Scientist: The target is a MoaD/ThiS family protein from Pyrodictiaceae: MSSCNTVWCLVLPRVKVVLFAVFREVAGWREKEVYVEDNVTVGELVDRILRDNPKLREVVEELRQKGFDYIVLVNGRHVDYLENRWNYILREGDRIAILPPAGGG

The starting binder is a nanobody, numbered sequentially along its chain: QVQLVESGGGLVQPGGRLRLSCAASGFTIPILYMQWYRQSPGTERELVAAIVIAEPVTDYGDSVKGRFTISRDNAKTTVYLEMNSLKPEDTATYYCSADTSLGDYWGRGTQVTVSS

In silico complex, binder last:
């Protein structure tokens, strides 16, 4: 019983991570459901995503060298507008969108 | 009652243009992004275009980049798909979809046929 089909898995927060545009392209996936431990923050989740997806991390680093940063939305709200910002604790059903910066054109 | 209603499909000649619309209504929680998928008989649905509602970020399938443009109205309840330089390969049923924290919602689709 190592799968998340048990009653134990039903109590862990499950979130959906969604990638757009160049981030989707380089990561090779659009959406992933992620089970997170209690008290995992949005910042920790994003760090995990970048660590697990080296080509995505490379593109993020290139953007930062050019003075651009990626955008994170939690349930449609920019992380900078959350009360706890990057320390927002993830909850069951949260949608986390990771987007390249707008207007990069 | 949640609804996504597509319109603007039809028959058009190769090289032609169409504009699809998708009107969203009845949503009681925020829509996070809206998207167009398409499907031909015997194939899986493929991403055509997506737009984030809160940010001006778009995404496109490789086969339509440079030819199709997704946009939204200022009220953020309707998204559009401008389709230019249409090819027979673009013939499909085009579906609108809206993602929320409660799940994905789909319209019934609109037919686009590109034929001489």
């Amino acid at each position: 019983m190592s799968s998340c089909n048990t009653v134990w898995c039903l109590v862990l927060p499950r979130v959906k991570v969604v990638l757009f545009a160049v981030f989707r392209e380089v990561a090779g996936w659009r959406e992933k459901e992620v089970y997170v431990e209690d008290n995992v923050t949005v910042g920790e989740l994003v760090d995990r995503i970048l660590r697990d997806n080296p080509k995505l991390r490379e593109v993020v680093e290139e953007l930062r060298q050019k003075g651009f940063d990626y955008i994170v939305l939690v349930n449609g709200r920019h992380v900078d507008y959350l009360e706890n910002r990057w320390n927002y604790i993830l909850r069951e059903g949260d949608r986390i969108a990771i987007l390249p910066p707008a207007g990069g054109g | 009652q949640v609804q996504l209603v597509e319109s603007g499909g039809g028959l058009v000649q190769p090289g032609g243009r169409l504009r699809l619309s998708c009107a969203a209504s009845g949503f009681t929680i925020p829509i996070l992004y809206m998207q167009w998928y398409r499907q031909s008989p015997g194939t899986e649905r493929e991403l055509v275009a997506a737009i984030v509602i809160a940010e001006p970020v778009t995404d496109y399938g490789d086969s339509v980049k440079g030819r199709f443009t997704i946009s939204r109205d200022n009220a953020k309840t309707t998204v559009y798909l401008e389709m230019n330089s249409l090819k027979p390969e673009d013939t499909a049923t085009y579906y609108c979809s809206a993602d929320t924290s409660l799940g994905d919602y789909w319209g019934r689709g609109t037919q686009v046929t590109v034929s001489s």

How does it sit?

Colleague: Every structure and binding effect here is computed, with nothing measured. The binder's Tyr33 and Val52 cover a hydrophobic patch formed by the target's Val18, Phe20 and Leu99. On either side, binder Asp59 pairs with target Arg24, and binder Asp99 with target Lys16 and Arg95.

Scientist: The first step combines L32M, Y33D and S101L. Leu32 rests on target Asn75 and Arg95, Tyr33 covers Val18 and Phe20 and hydrogen-bonds to Glu31, and Ser101 grazes the target. What happens?

Colleague: The predicted effect is strongly negative, with no reliable pose. An aspartate beside hydrophobic residues and Glu31 is a plausible culprit, though any of the substitutions could contribute.

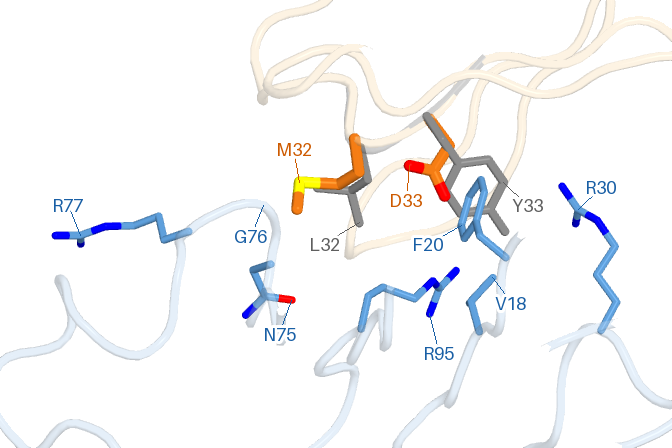
Y33D and L32M near target Val18, Phe20 and Arg95, with old side chains gray, new ones orange and target residues blue. These views use one predicted model apiece and draw its polar contacts as dashes; the text follows the consensus of the predictions, so the two can differ.

Scientist: What about Y33F with Q35T? Gln35, in CDR1, hydrogen-bonds to target Arg30.

Colleague: The pair is predicted to be neutral, so the reference, our best design so far, stays. Thr35 keeps that bond, while Phe33 keeps the packing but loses Glu31. The ring seems to matter more than its hydroxyl.

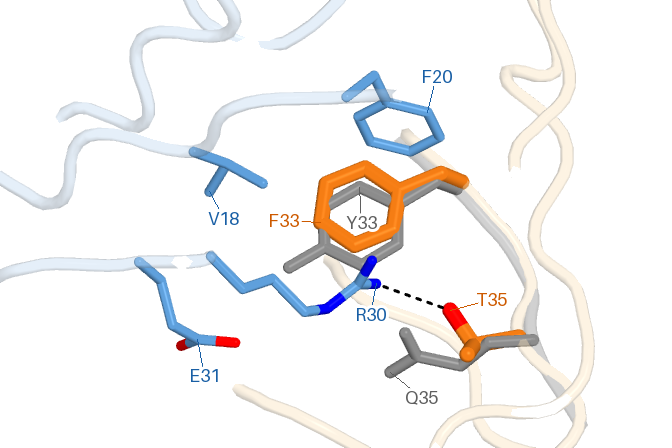
Y33F and Q35T beside target Val18, Phe20, Arg30 and Glu31.

Scientist: And D59G, D99L and D104I? Asp59 also touches target Phe20 and bonds to the Ala21 backbone, Asp99 makes its salt bridges, and Asp104 lies near Glu31.

Colleague: A large predicted loss, with the binder's placement uncertain. Removing three carboxylates probably leaves the target's basic residues without partners.

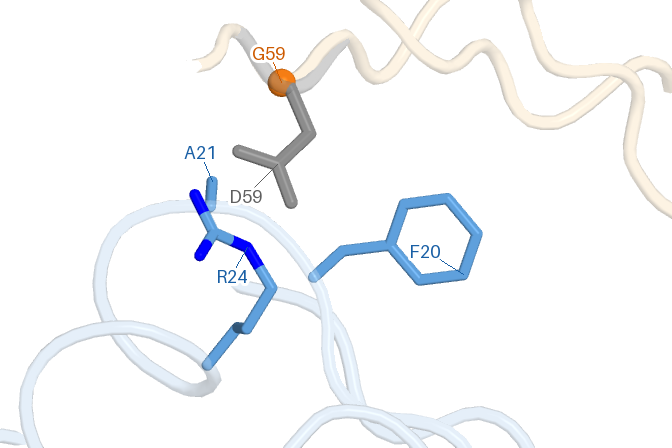
D59G beside target Phe20, Ala21 and Arg24.

Scientist: Take L32I, D99T and G103R. Leu32, Asp99 and, faintly, Gly103 all meet target Arg95.

Colleague: The modelled interface deteriorates sharply, and no convincing pose emerges. Losing an acid and adding an arginine near Arg95 may replace attraction with repulsion.

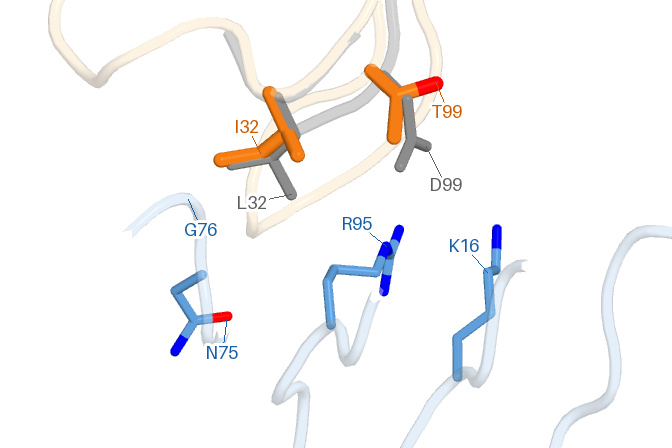
L32I and D99T near target Lys16, Asn75 and Arg95.

Scientist: Suppose Y33F, on the hydrophobic patch, comes with E55N? Glu55, in CDR2, lies against target Ile71, Leu73 and Leu99.

Colleague: That is predicted to be deleterious, and the pose is unsettled. Y33F is tolerated alongside Q35T, so suspicion falls on Asn55, short and polar for such a surface, though it isn't tested alone.

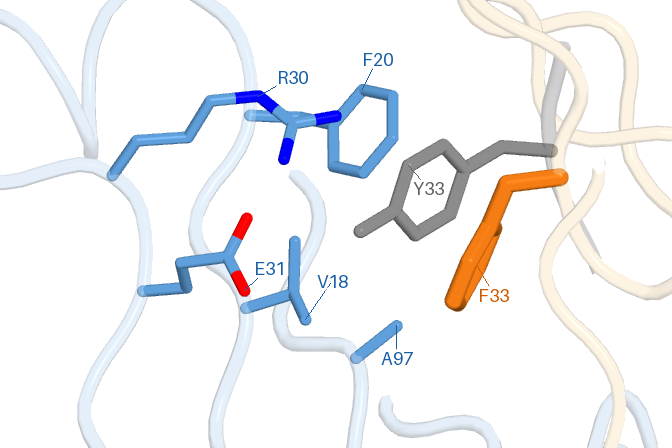
Y33F beside target Val18, Phe20 and Glu31.

Scientist: How about E55A with V57I? Val57 shares target Leu99 with Glu55.

Colleague: The predicted effect is negative. Ile57 keeps Leu99 and binder Asp104 gains a salt bridge to Arg95, but Ala55 makes no lasting contact. Alanine may be too small to cover this surface.

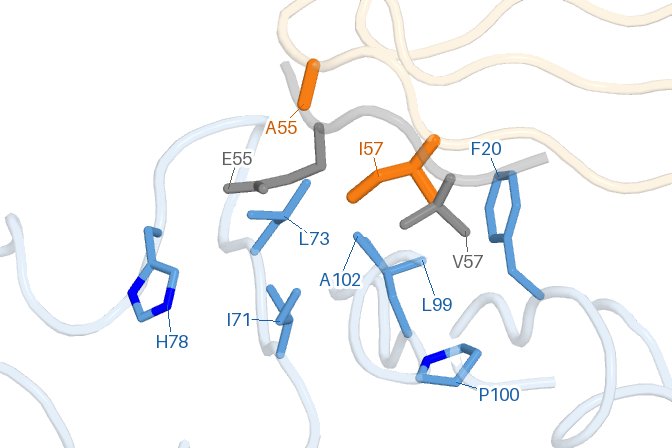
E55A and V57I near target Ile71, Leu73 and Leu99.

Scientist: Then Q35Y and T100V? Gln35 bonds to target Arg30, and Thr100 to Arg95 through its backbone.

Colleague: They bring a heavy predicted loss, without a dependable pose. Tyrosine might crowd Arg30, or valine might reshape CDR3; the two can't be separated.

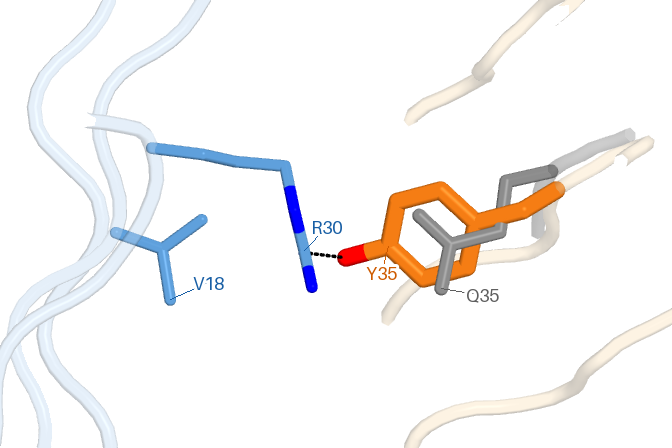
Q35Y near target Val18 and Arg30.

Scientist: What does G103L do? Gly103, in CDR3, only brushes target Arg95.

Colleague: The modelled interface improves, and this becomes the reference. Leu103 itself hardly touches the target, but Asp104 takes over the Arg95 salt bridge from Asp99, Ser101 settles against Asn75, and Gln35 against Arg30. The benefit probably comes indirectly, through the loop's shape.

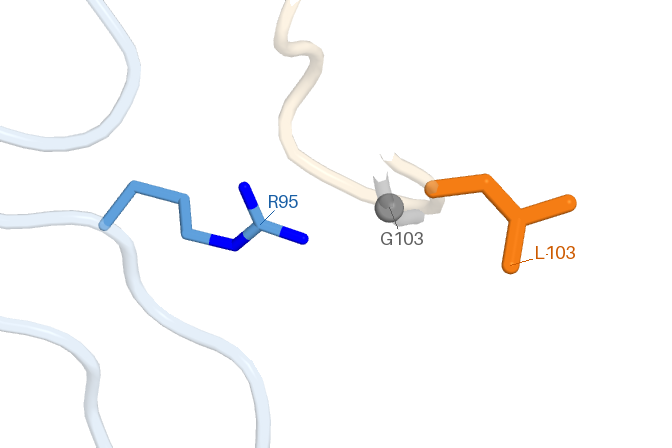
G103L beside target Arg95.

Scientist: And V52A? Val52 sits against target Phe20 and Leu99.

Colleague: It is predicted to be deleterious. Ala52 keeps Phe20 but no longer reaches Leu99, and losing two methyl groups likely loosens the hydrophobic packing.

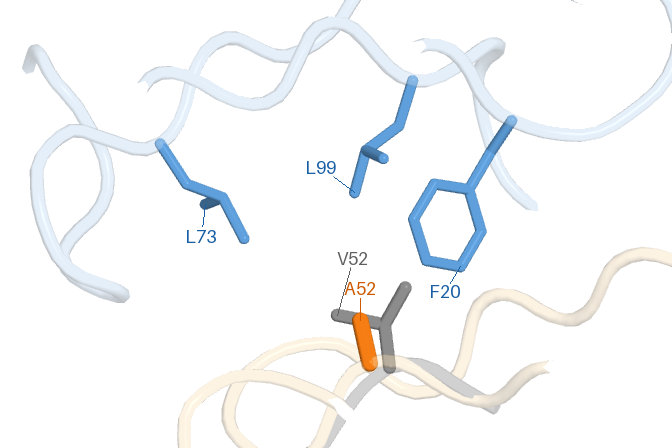
V52A near target Phe20, Leu73 and Leu99.

Scientist: Consider Y33L with A54I. Tyr33 covers target Val18 and Phe20, while Ala54 skims Leu73 and Gly76.

Colleague: The predicted effect is severely negative, leaving the pose in doubt. Leucine may be a poor replacement for a flat ring, or isoleucine may not fit at 54.

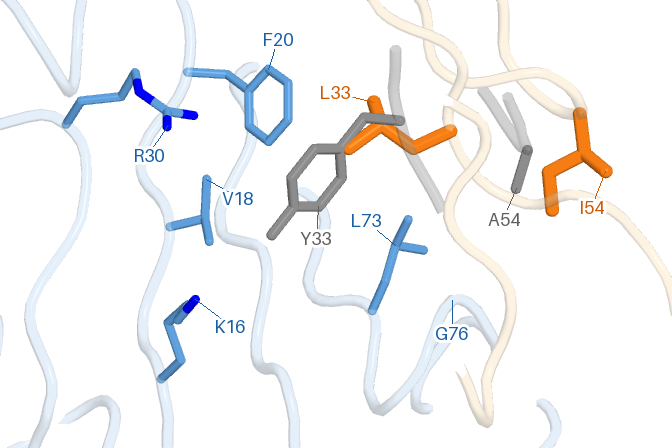
Y33L and A54I near target Val18, Phe20, Leu73 and Gly76.

Scientist: What about I29G with Y33W? Ile29 has no persistent target contact, and Tyr33 still lies on Val18 and Phe20.

Colleague: A large predicted gain, and both substitutions enter the reference. Trp33 keeps those contacts and adds Ala97, while binder Asp99 regains a salt bridge to Lys16. The broader ring plausibly fills the patch better, although Gly29, still away from the target, could help by relaxing CDR1.

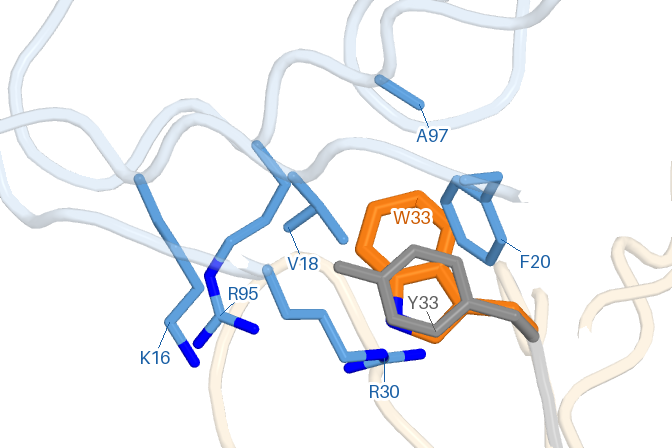
Y33W beside target Val18, Phe20 and Ala97.

Scientist: Now T100R and D104F. Thr100 bonds to target Arg95, and Asp104 pairs with both Lys16 and Arg95.

Colleague: The modelled interface deteriorates badly, with no trustworthy pose. An added positive charge and a lost negative one probably both suit this basic region poorly.

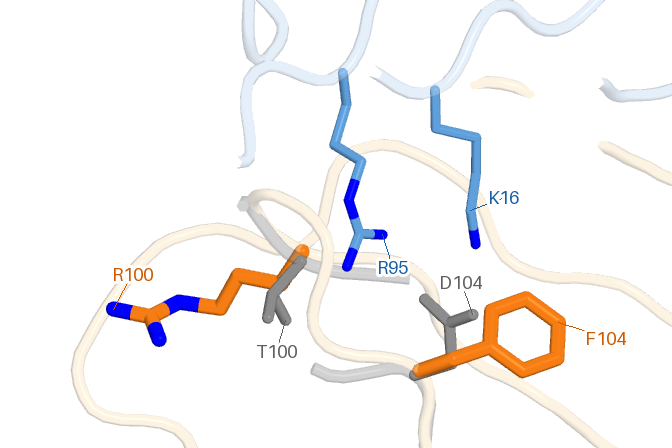
T100R and D104F near target Lys16 and Arg95.

Scientist: And D59W alone? Asp59 still engages target Phe20, Ala21 and Arg24.

Colleague: It is predicted to be highly deleterious, and the binder finds no clear placement. Tryptophan cannot form the salt bridge and is probably too bulky for this polar spot.

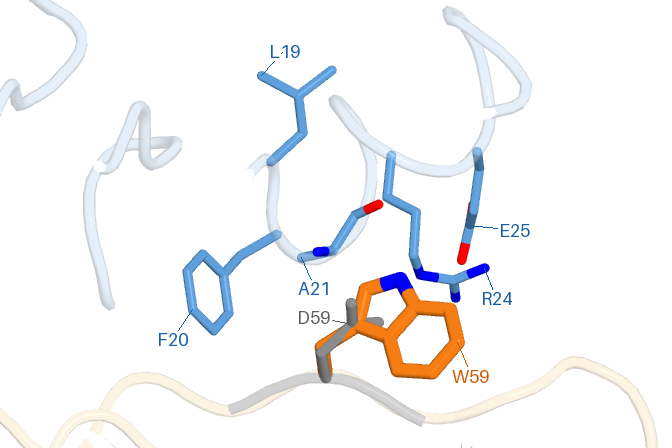
D59W beside target Phe20, Ala21 and Arg24.

Scientist: How do I53T, E55V and L103G fare? Ile53 has no stable target contact, Glu55 lies on Ile71, Leu73 and Leu99, and Leu103 grazes Arg95.

Colleague: They are predicted to be beneficial and are carried forward, restoring the original glycine. Val55 touches only Leu73, Thr53 stays clear, and binder Val52 loses Leu99, so the contacts don't explain the result. Replacing a charge with a hydrophobic side chain beside Leu73 may help.

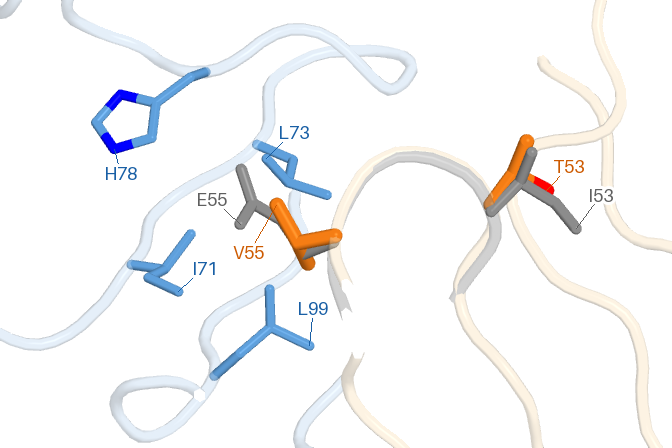
I53T and E55V near target Ile71, Leu73 and Leu99.

Scientist: What of V52R with V55K? These valines rest on target Phe20 and Leu73, respectively.

Colleague: The predicted loss is large, and no credible pose remains. Two long, charged side chains would likely be costly to bury against this hydrophobic surface.

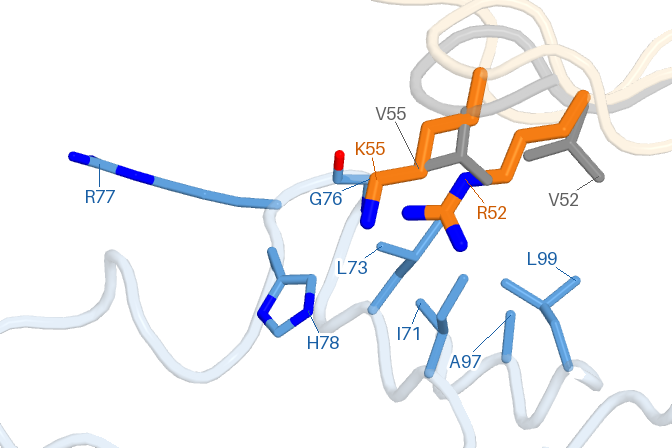
V52R and V55K near target Leu73, Arg77 and Leu99.

Scientist: And A50L? Ala50, in CDR2, touches target Phe20.

Colleague: The predicted effect is strongly negative. Leu50 still meets Phe20 and Val52 recovers Leu99, but framework Leu47 loses Arg24 and Arg30, and Asp59 loses Phe20. The extra bulk seems to wedge the surfaces apart.

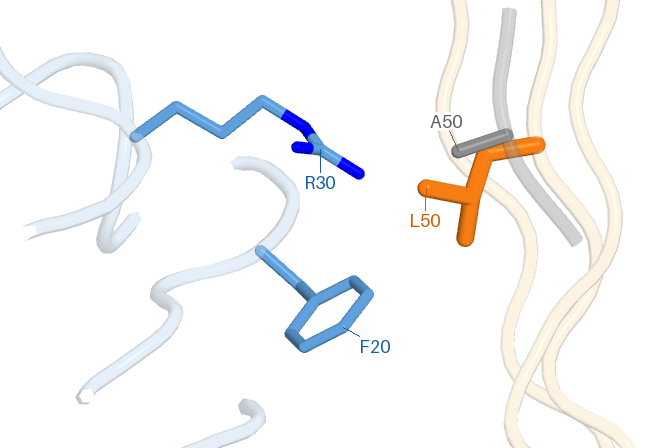
A50L beside target Phe20 and Arg30.

Scientist: Take D59Y, G103K and D104N. Asp59 pairs with target Arg24, Gly103 brushes Arg95, and Asp104 pairs with Lys16 and Arg95.

Colleague: The modelled interface deteriorates greatly, without a well-defined pose. Two acids disappear and a lysine arrives near Arg95, which probably spoils the charge match on both sides.

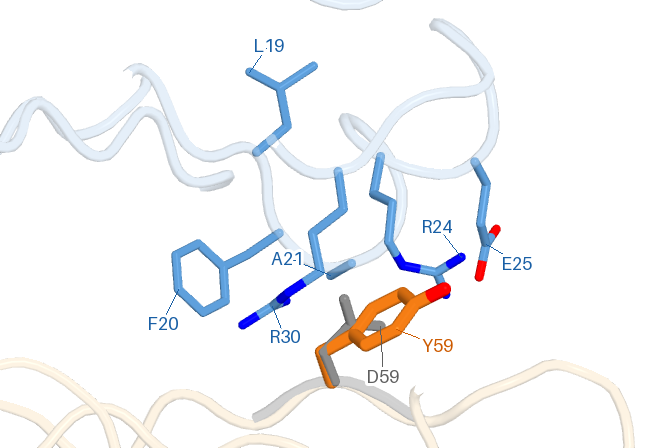
D59Y near target Phe20, Ala21 and Arg24.

Scientist: Which design is best overall?

Colleague: The one carrying I29G, Y33W, I53T and E55V, with a confidently modelled interface and a large predicted gain over the start: QVQLVESGGGLVQPGGRLRLSCAASGFTGPILWMQWYRQSPGTERELVAAIVTAVPVTDYGDSVKGRFTISRDNAKTTVYLEMNSLKPEDTATYYCSADTSLGDYWGRGTQVTVSS

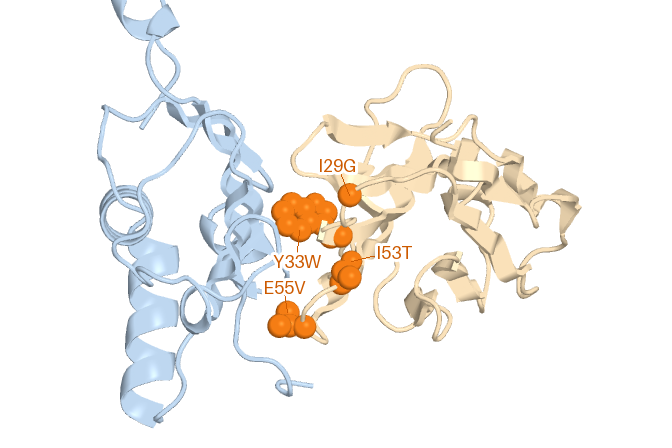
The final complex, target pale blue and binder pale orange, with side chains that differ from the start as orange spheres.

Scientist: So what does this target want from a binder?

Colleague: The predictions favor a closely fitted hydrophobic center flanked by acids. That means an aromatic residue at binder position 33, preferably tryptophan, over target Val18, Phe20 and Ala97. Target Phe20 suits a small alanine at 50 and valine at 52, while valines at 55 and 57 cover Leu73 and Leu99.

At the edges, they favor Asp59 against target Arg24, a hydrogen-bonding side chain at 35 for Arg30, and Asp99 and Asp104 facing Lys16 and Arg95, although those two acids are only ever changed alongside other residues. They argue against bulk at 50 or 59, shrinking 52, and positive charges on the hydrophobic patch or near Arg95.